# Designing a minibinder for the RNA polymerase subunit RPABC3

A protein surface that mixes hydrophobic side chains, charges and exposed backbone poses a chemical problem: a binder must displace water from the oily parts without leaving buried polar groups unpaired. The surface in this case belonged to Chlamydomonadales RPABC3, a subunit shared by DNA-directed RNA polymerases I, II and III.

Target sequence: MARSQPILFEDVFDVVDKDPDGKKFDSVSRFVCHSDLYEMDLHIDLNTELFPLQRNDKFSLVLAWTLNLDATPGSEKYDAEFPAISGRRTLMDNYDYVMYGKVFKYKDNNMKVEVYISFGGLLMKLAGDPAKLEPIEVDSNVYLLLKKL

Starting minibinder, 76 residues: MKIYEIEMYNNLEPISEEEFEEISKKYKIISESKIYSNGNYVHIKLLESEEYVYLGIEGKDKNYGSGKFKKEDVEF

In silico complex, binder last:
């Protein structure tokens, strides 16, 4: 059943620019990224000590509604999903950097959509083809999973 | 919940870890999350006072950055 898959969006991005408006934190940067495959544009705030990135680097990005591989809802609390403690395999097993956030804005401009997500104050904007972004709903909670390639 | 736009860092003023800790005792957390990376958790916290929004990013024994910006109305 396609709707019972945990993954809402998956793409590979190239870093186009780092901190285009100047750096404000030592350990957090804003990145401008682009995906040639799906022609997606991404602006994203990341902790660069935990996930080092430079211009021209490439990374995989996943948005998922659950970390459970069988596409079931998670526990009542986010922190109860510690794979190493429970011994349970999750989507996190294949990624280097994970954040949990909330989709708070969706702009539809006919041929393009923009999806905005906040991870406790770190922000993400994902823009592109409505068909690829349609599974991502306003007010939903999502996991962001990143892997450097 | 009030949401702050992508321009947040353009207006961000760095503050010390000590100031963030003092503010966190006084004001309400309006958003929070965690970063999981390589077996470590790092906390992201957004707090709100009357004039400012405060962002703090803290690990077990390390501060990854703290800052503030003036509150502005944001339309959605």
């Amino acid at each position: 059943m396609a709707r019972s898959q945990p993954i809402l969006f998956e793409d590979v991005f190239d870093v186009v620019d780092k901190d285009p408006d100047g750096k404000k934190f030592d350990s957090v940067s804003r990145f401008v990224c682009h995906s040639d495959l799906y022609e997606m544009d991404l602006h994203i705030d990341l902790n660069t000590e935990l996930f080092p990135l430079q211009r021209n680097d490439k990374f995989s990005l996943v948005l998922a509604w659950t970390l459970n591989l069988d596409a079931t809802p998670g526990s009542e609390k986010y922190d109860a999903e510690f794979p190493a403690i429970s011994g349970r395999r999750t989507l996190m097993d294949n990624y280097d950097y994970v954040m949990y956030g909330k989709v708070f804005k969706y702009k539809d401009n006919n041929m393009k959509v923009e999806v905005y997500i906040s991870f406790g104050g770190l922000l993400m904007k994902l823009a592109g083809d409505p068909a690829k972004l349609e599974p991502i709903e306003v007010d939903s909670n999502v996991y962001l999973l990143l892997k450097k390639l | 919940m009030k949401i702050y736009e992508i321009e947040m860092y353009n207006n961000l003023e760095p503050i010390s870890e000590e100031e963030f800790e003092e503010i966190s005792k006084k004001y309400k957390i309006i958003s929070e999350s965690k970063i999981y990376s390589n077996g470590n958790y790092v906390h992201i916290k957004l707090l709100e006072s009357e004039e400012y929004v405060y962002l703090g990013i803290e690990g077990k024994d390390k501060n990854y950055g703290s800052g503030k910006f003036k509150k502005e109305d944001v339309e959605f």

However plausible, the structures and binding effects described here were computed, not measured. Each trial mutated the running best and was compared with it.

## Trial 1: Y41I

Y41I ranked higher than the starting design and became the running best. On the binder's second strand, tyrosine had rested against target F82, whereas isoleucine met target I85. The smaller, branched side chain may have fitted this hydrophobic patch more comfortably. Binder K34 also gained contact with target F82.

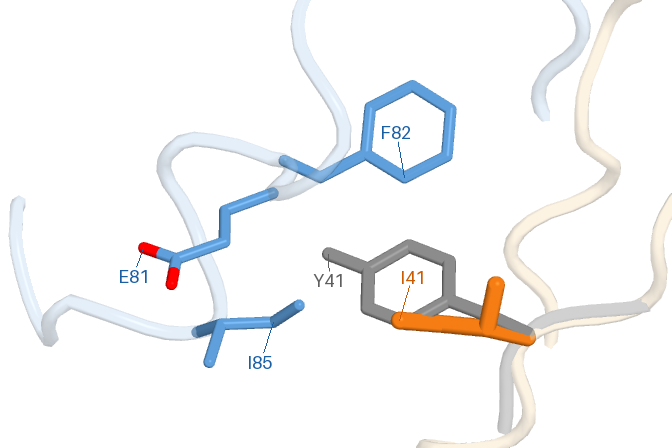
Y41I, with the old side chain gray, the new one orange, and target E81, F82 and I85 blue. Each close-up shows one of several predicted models, with close polar atoms joined by dashes; the text goes by what most predictions agree on, which may be fewer bonds.

## Trial 2: S33Y, S37Y and Y64W

Together, S33Y, S37Y and Y64W ranked far lower and were discarded. Both serines, on the binder's first strand, had hydrogen-bonded to target backbone: S33 at target Y100, and S37 at target L50 and D96. Binder Y64, on the fourth strand, had paired with target S27. Larger rings may have crowded these sites, but no reliable complex emerged to show this.

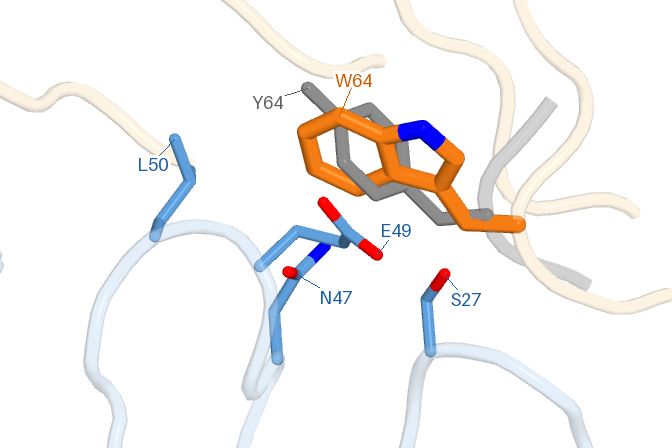
Y64W beside target S27, N47, E49 and L50.

## Trial 3: I6E

The predicted effect of I6E was neutral, and it was not kept. This loop isoleucine had lain against target H43 and L123, its backbone hydrogen-bonded to target R30. Glutamate only grazed R30 and L123, suggesting that the original contacts contributed little.

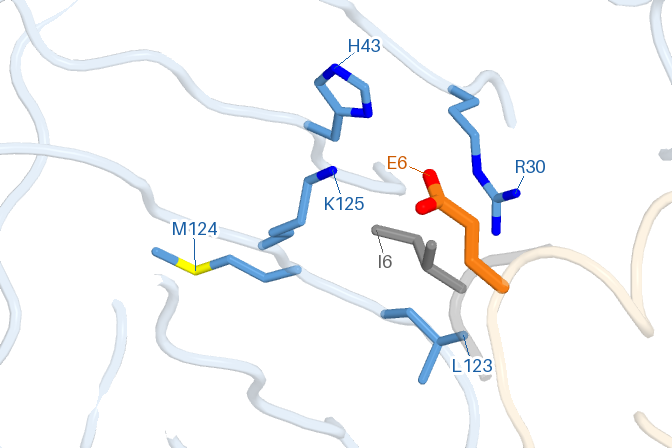
I6E near target R30, H43 and L123.

## Trial 4: L12M, S31G and K34Y

L12M, S31G and K34Y ranked about level with the running best, which stood. Loop residue M12 still reached target F25 but not K24. On the first strand, G31 scarcely met target G120, while Y34 preserved a backbone hydrogen bond to target Y78. These positions appeared tolerant, although opposing effects could have cancelled.

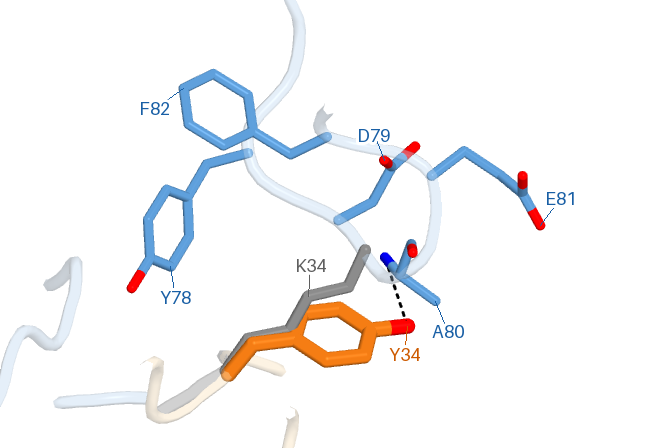
K34Y alongside target Y78, D79, A80 and F82.

## Trial 5: E32H, L46F and I57R

The combination of E32H, L46F and I57R underperformed badly in silico and was dropped. Binder I57, on the third strand, had nestled among target F25, V28 and L122. Arginine retained only V28, and the binder shifted position. A charge in this hydrophobic patch was a plausible cause, though the bulkier F46 against target G120 and G121 could also have contributed. Binder position 32 had little contact to lose.

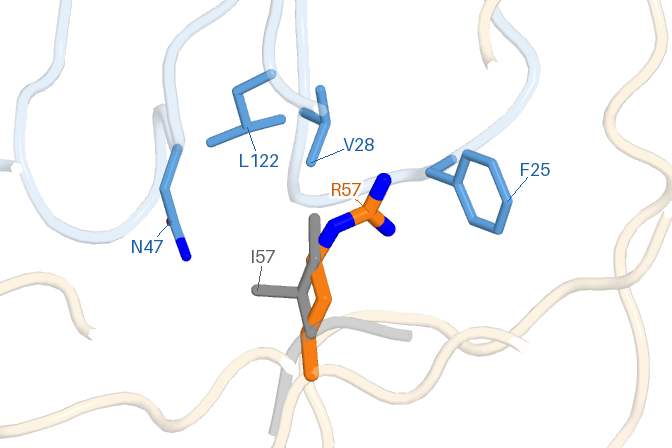
I57R with target F25, V28, N47 and L122.

## Trial 6: E5K, Y9F and S33D

E5K, Y9F and S33D were expected to reduce affinity greatly and were rejected. Binder K5 brought a positive loop charge near target K105, helical F9 lost contact with target D45, and D33 hydrogen-bonded to the backbone of target G120 instead of Y100. Charge repulsion and the cost of desolvating aspartate were both possible penalties.

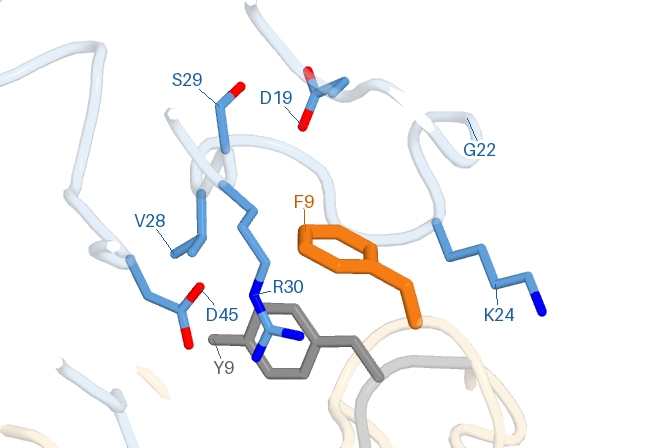
Y9F near target K24, R30 and D45.

## Trial 7: F76W

F76W was equivalent by the score and was not adopted. The terminal phenylalanine had touched target F104 and K105, whereas tryptophan found no lasting partner. The binder's C-terminus therefore seemed to matter little.

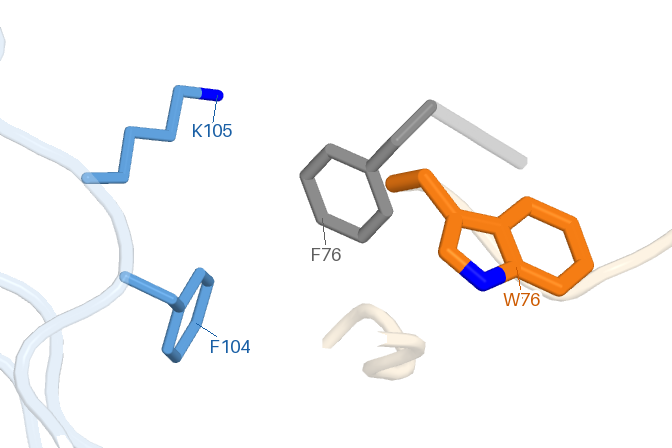
F76W with target F104 and K105.

## Trial 8: E5A, Y36Q and L55V

The predicted effect of E5A, Y36Q and L55V was strongly negative, so none was kept. On the first strand, Q36 maintained backbone pairing with target V98 but lost the ring's contacts with target F82 and A84. On the third, the shorter V55 no longer reached target G121. Reduced packing may have outweighed the contacts that A5 made with target F104 and L123.

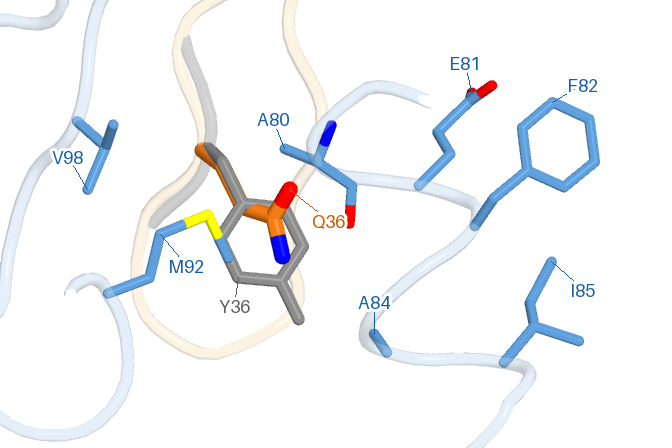
Y36Q among target F82, A84, M92 and V98.

## Trial 9: Y36P

Y36P alone ranked far lower and was discarded. Tyrosine had joined target V98 through a backbone hydrogen bond while contacting target F82, A84 and M92. Proline lacks both the ring's aromatic surface and an amide hydrogen, and it distorts strands. It probably disrupted pairing and packing together, although the variant could not be placed with confidence.

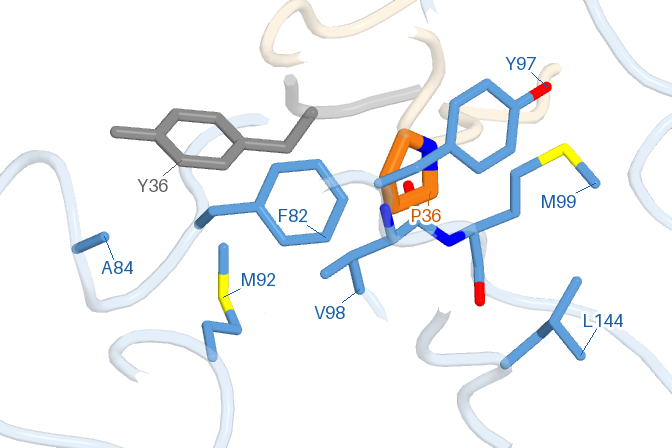
Y36P laid onto the earlier design's pose, near target F82, M92 and V98.

## Trial 10: M8F, S37A and I44V

M8F, S37A and I44V were expected to leave affinity about unchanged, and the running best remained. Helix position 8 made no persistent contact in either form. Binder A37 stayed against target L50 and Y97 without serine's hydrogen bonds, suggesting that small size mattered more than the hydroxyl. On the second strand, V44 lost target F119 but still met G120 and L122.

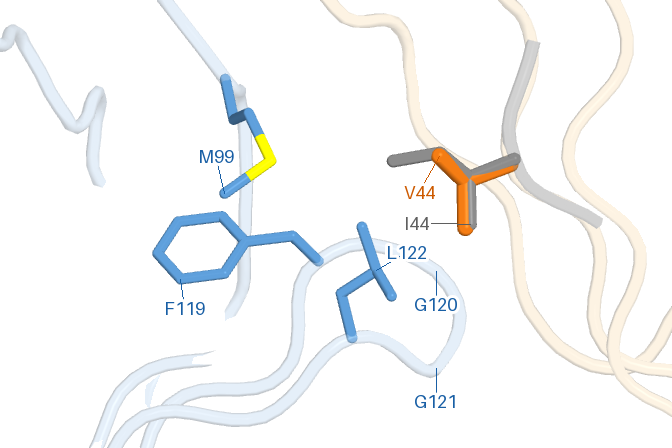
I44V beside target F119, G120 and L122.

## Trial 11: F76Y

F76Y performed much like the running best in silico and was not retained. Like tryptophan, tyrosine gave up the contacts with target F104 and K105, further evidence that they were dispensable.

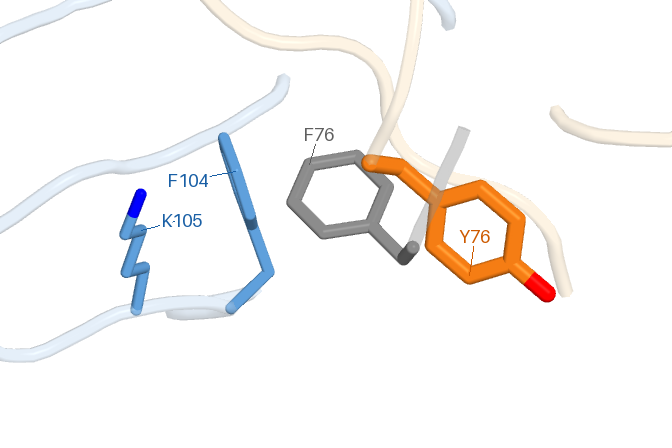
F76Y with target F104 and K105.

## Trial 12: E5V, Y36F and Y64L

The variant carrying E5V, Y36F and Y64L was far inferior by the score and was dropped. Binder L64 kept a hydrogen bond to target S27 but lost the backbone pairing and tyrosine's packing against target S27, N47 and E49. Binder F36 lost target A84, while V5 settled against target F104, S118 and L123. Removing either tyrosine could have explained the decline.

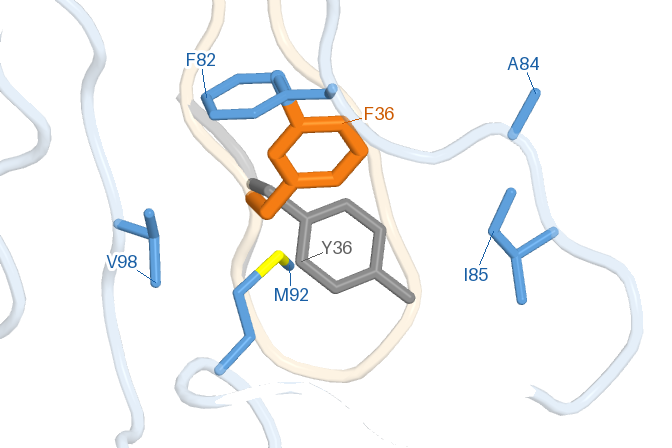
Y36F among target F82, A84, M92 and V98.

## Trial 13: I3K, Y9W and I44D

I3K, Y9W and I44D ranked lower and were not carried forward. Binder D44 placed a carboxylate beside target G120 and L122, where its charge was probably poorly compensated. The cause remained uncertain, because loop residue K3 also lost target S118, and W9 exchanged target D45 for F25 and V28.

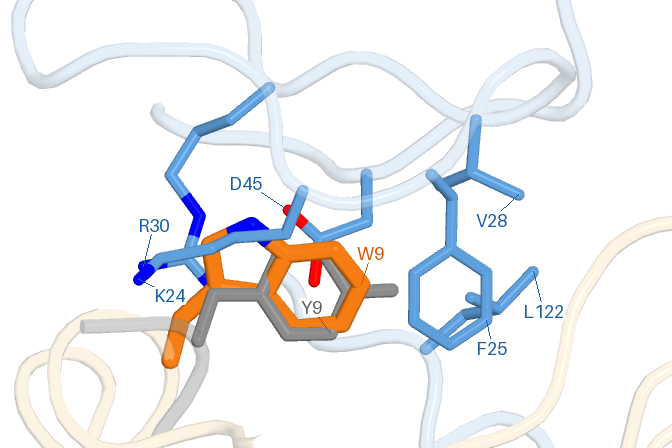
Y9W near target F25, V28, R30 and D45.

## Trial 14: S31D, I57L and S66F

S31D, I57L and S66F outperformed the running best in silico, and all were carried forward. Binder D31 added hydrogen bonds to target S118 and the backbone of G121. Binder L57 preserved the hydrophobic contacts with target F25, V28 and L122 and also reached N47. Either could have helped, whereas F66 on the fourth strand merely brushed target F25, as serine had.

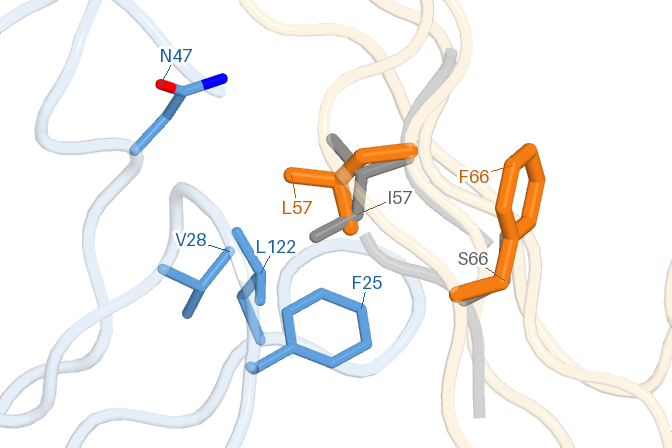
I57L and S66F with target F25, V28, N47 and L122.

## Trial 15: M1H, Y9Q and S37F

M1H, Y9Q and S37F had a negative predicted effect and were rejected. Binder Y9 had by then been contacting target L123 and hydrogen-bonding to the backbone of G121; glutamine did neither. Binder F37 lost serine's hydrogen bonds and its contact with target Y97, consistent with a site too tight for a ring. Position 1 had no stable partner before or after.

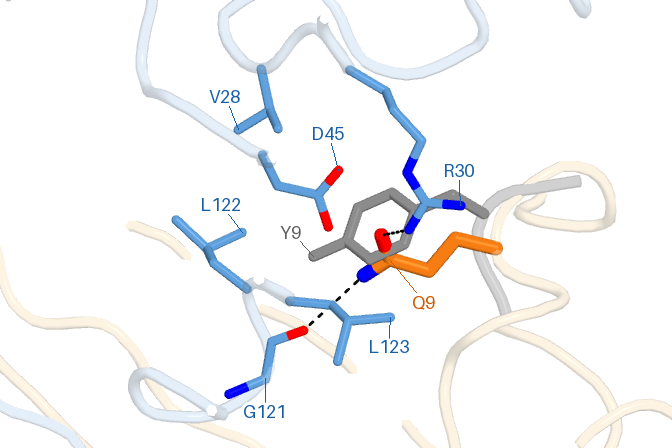
Y9Q near target R30, G121 and L123.

## Trial 16: Y36F, K45R and F66E

Y36F, K45R and F66E were expected to reduce affinity, leaving the running best in place. Without its hydroxyl, binder residue 36 lost a hydrogen bond to the backbone of target A80, and its contacts with target F82 and I85 also disappeared. Binder R45 and E66 hardly engaged the target. Indirect effects were possible too, since binder K62 lost its salt bridge to target E49 and binder Y64 its pairing with target S27.

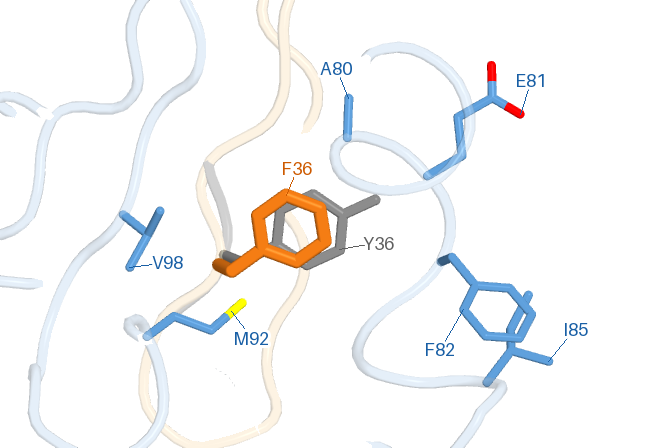
Y36F beside target A80, F82, I85 and M92.

## Trial 17: E5N, N38K and N40K

With E5N, N38K and N40K, the design was superior by the score and became the running best. Loop residue K38 made fuller contact with target D96, while N5 and K40 only skimmed target L123 and L50, respectively. Binder M1 and Y4 gained contact with target F104. Added positive charge may have suited the acidic D96, but no new salt bridge appeared and no mutation was tested alone.

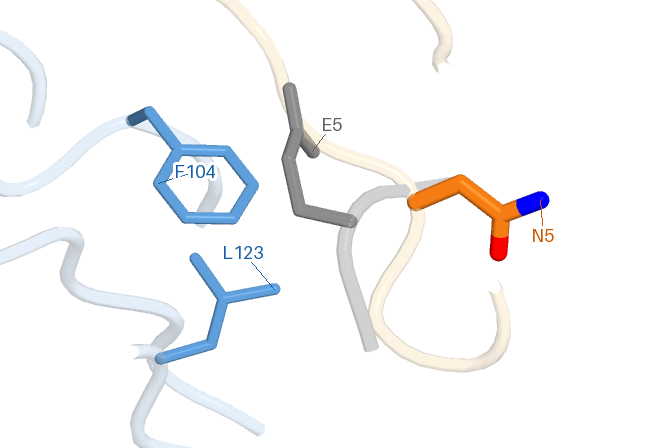
E5N near target F104 and L123.

## Trial 18: K2L, I3E and Y4H

K2L, I3E and Y4H underperformed in silico and were discarded. In the binder's N-terminal loop, L2 made no steady contact, E3 traded packing against target F104 for a salt bridge with K105, and H4 lost target G121. Binder M1 also withdrew from target K102, F104 and D139. The ion pair apparently did not repay the lost packing.

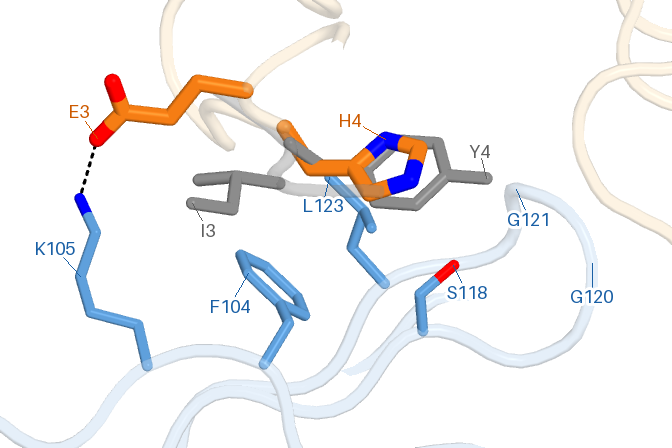
Y4H and I3E with target F104, K105, S118, G121 and L123.

## The resulting design

The overall best came from trial 17 and ranked far higher than the start. It carried E5N, S31D, N38K, N40K, Y41I, I57L and S66F, and its interface was predicted with confidence.

Final sequence: MKIYNIEMYNNLEPISEEEFEEISKKYKIIDESKIYSKGKIVHIKLLESEEYVYLGLEGKDKNYGFGKFKKEDVEF

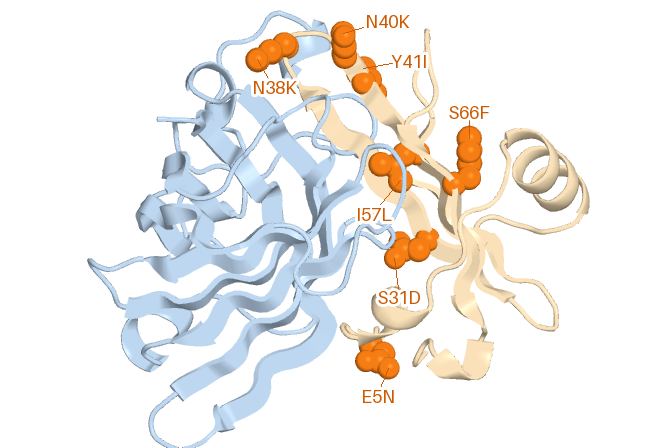
The final complex, with the target pale blue, the binder pale orange and side chains differing from the start as orange spheres.

## What this target wanted from a binder

The predictions favored a first strand paired with target V98. Tyrosine suited binder position 36, since every variant replacing it ranked lower, although only proline was tested alone. Beside it, I35 filled a largely hydrophobic site at target L50, Y97 and M99. Small residues flanked these: serine at 33, and serine or alanine at 37.

Aliphatic side chains were favored at binder positions 44, 46, 55 and 57, facing target F25 and the G120 to L122 turn. Binder Y64 paired with target S27, and binder K62 formed a salt bridge with target E49. Hydrophobic and aromatic residues at binder positions 1, 3, 4 and 9 covered target F104 and L123.

The predictions also favored binder I41, and the groups containing D31 and K38. The new contacts of I41 and D31 did not persist in the final model, so those gains remained partly unexplained. The clearest thing to avoid was proline at 36. Combined mutations also argued against charges at 44 and 57, bulky rings at 33 and 37, and replacing Y9 or Y64.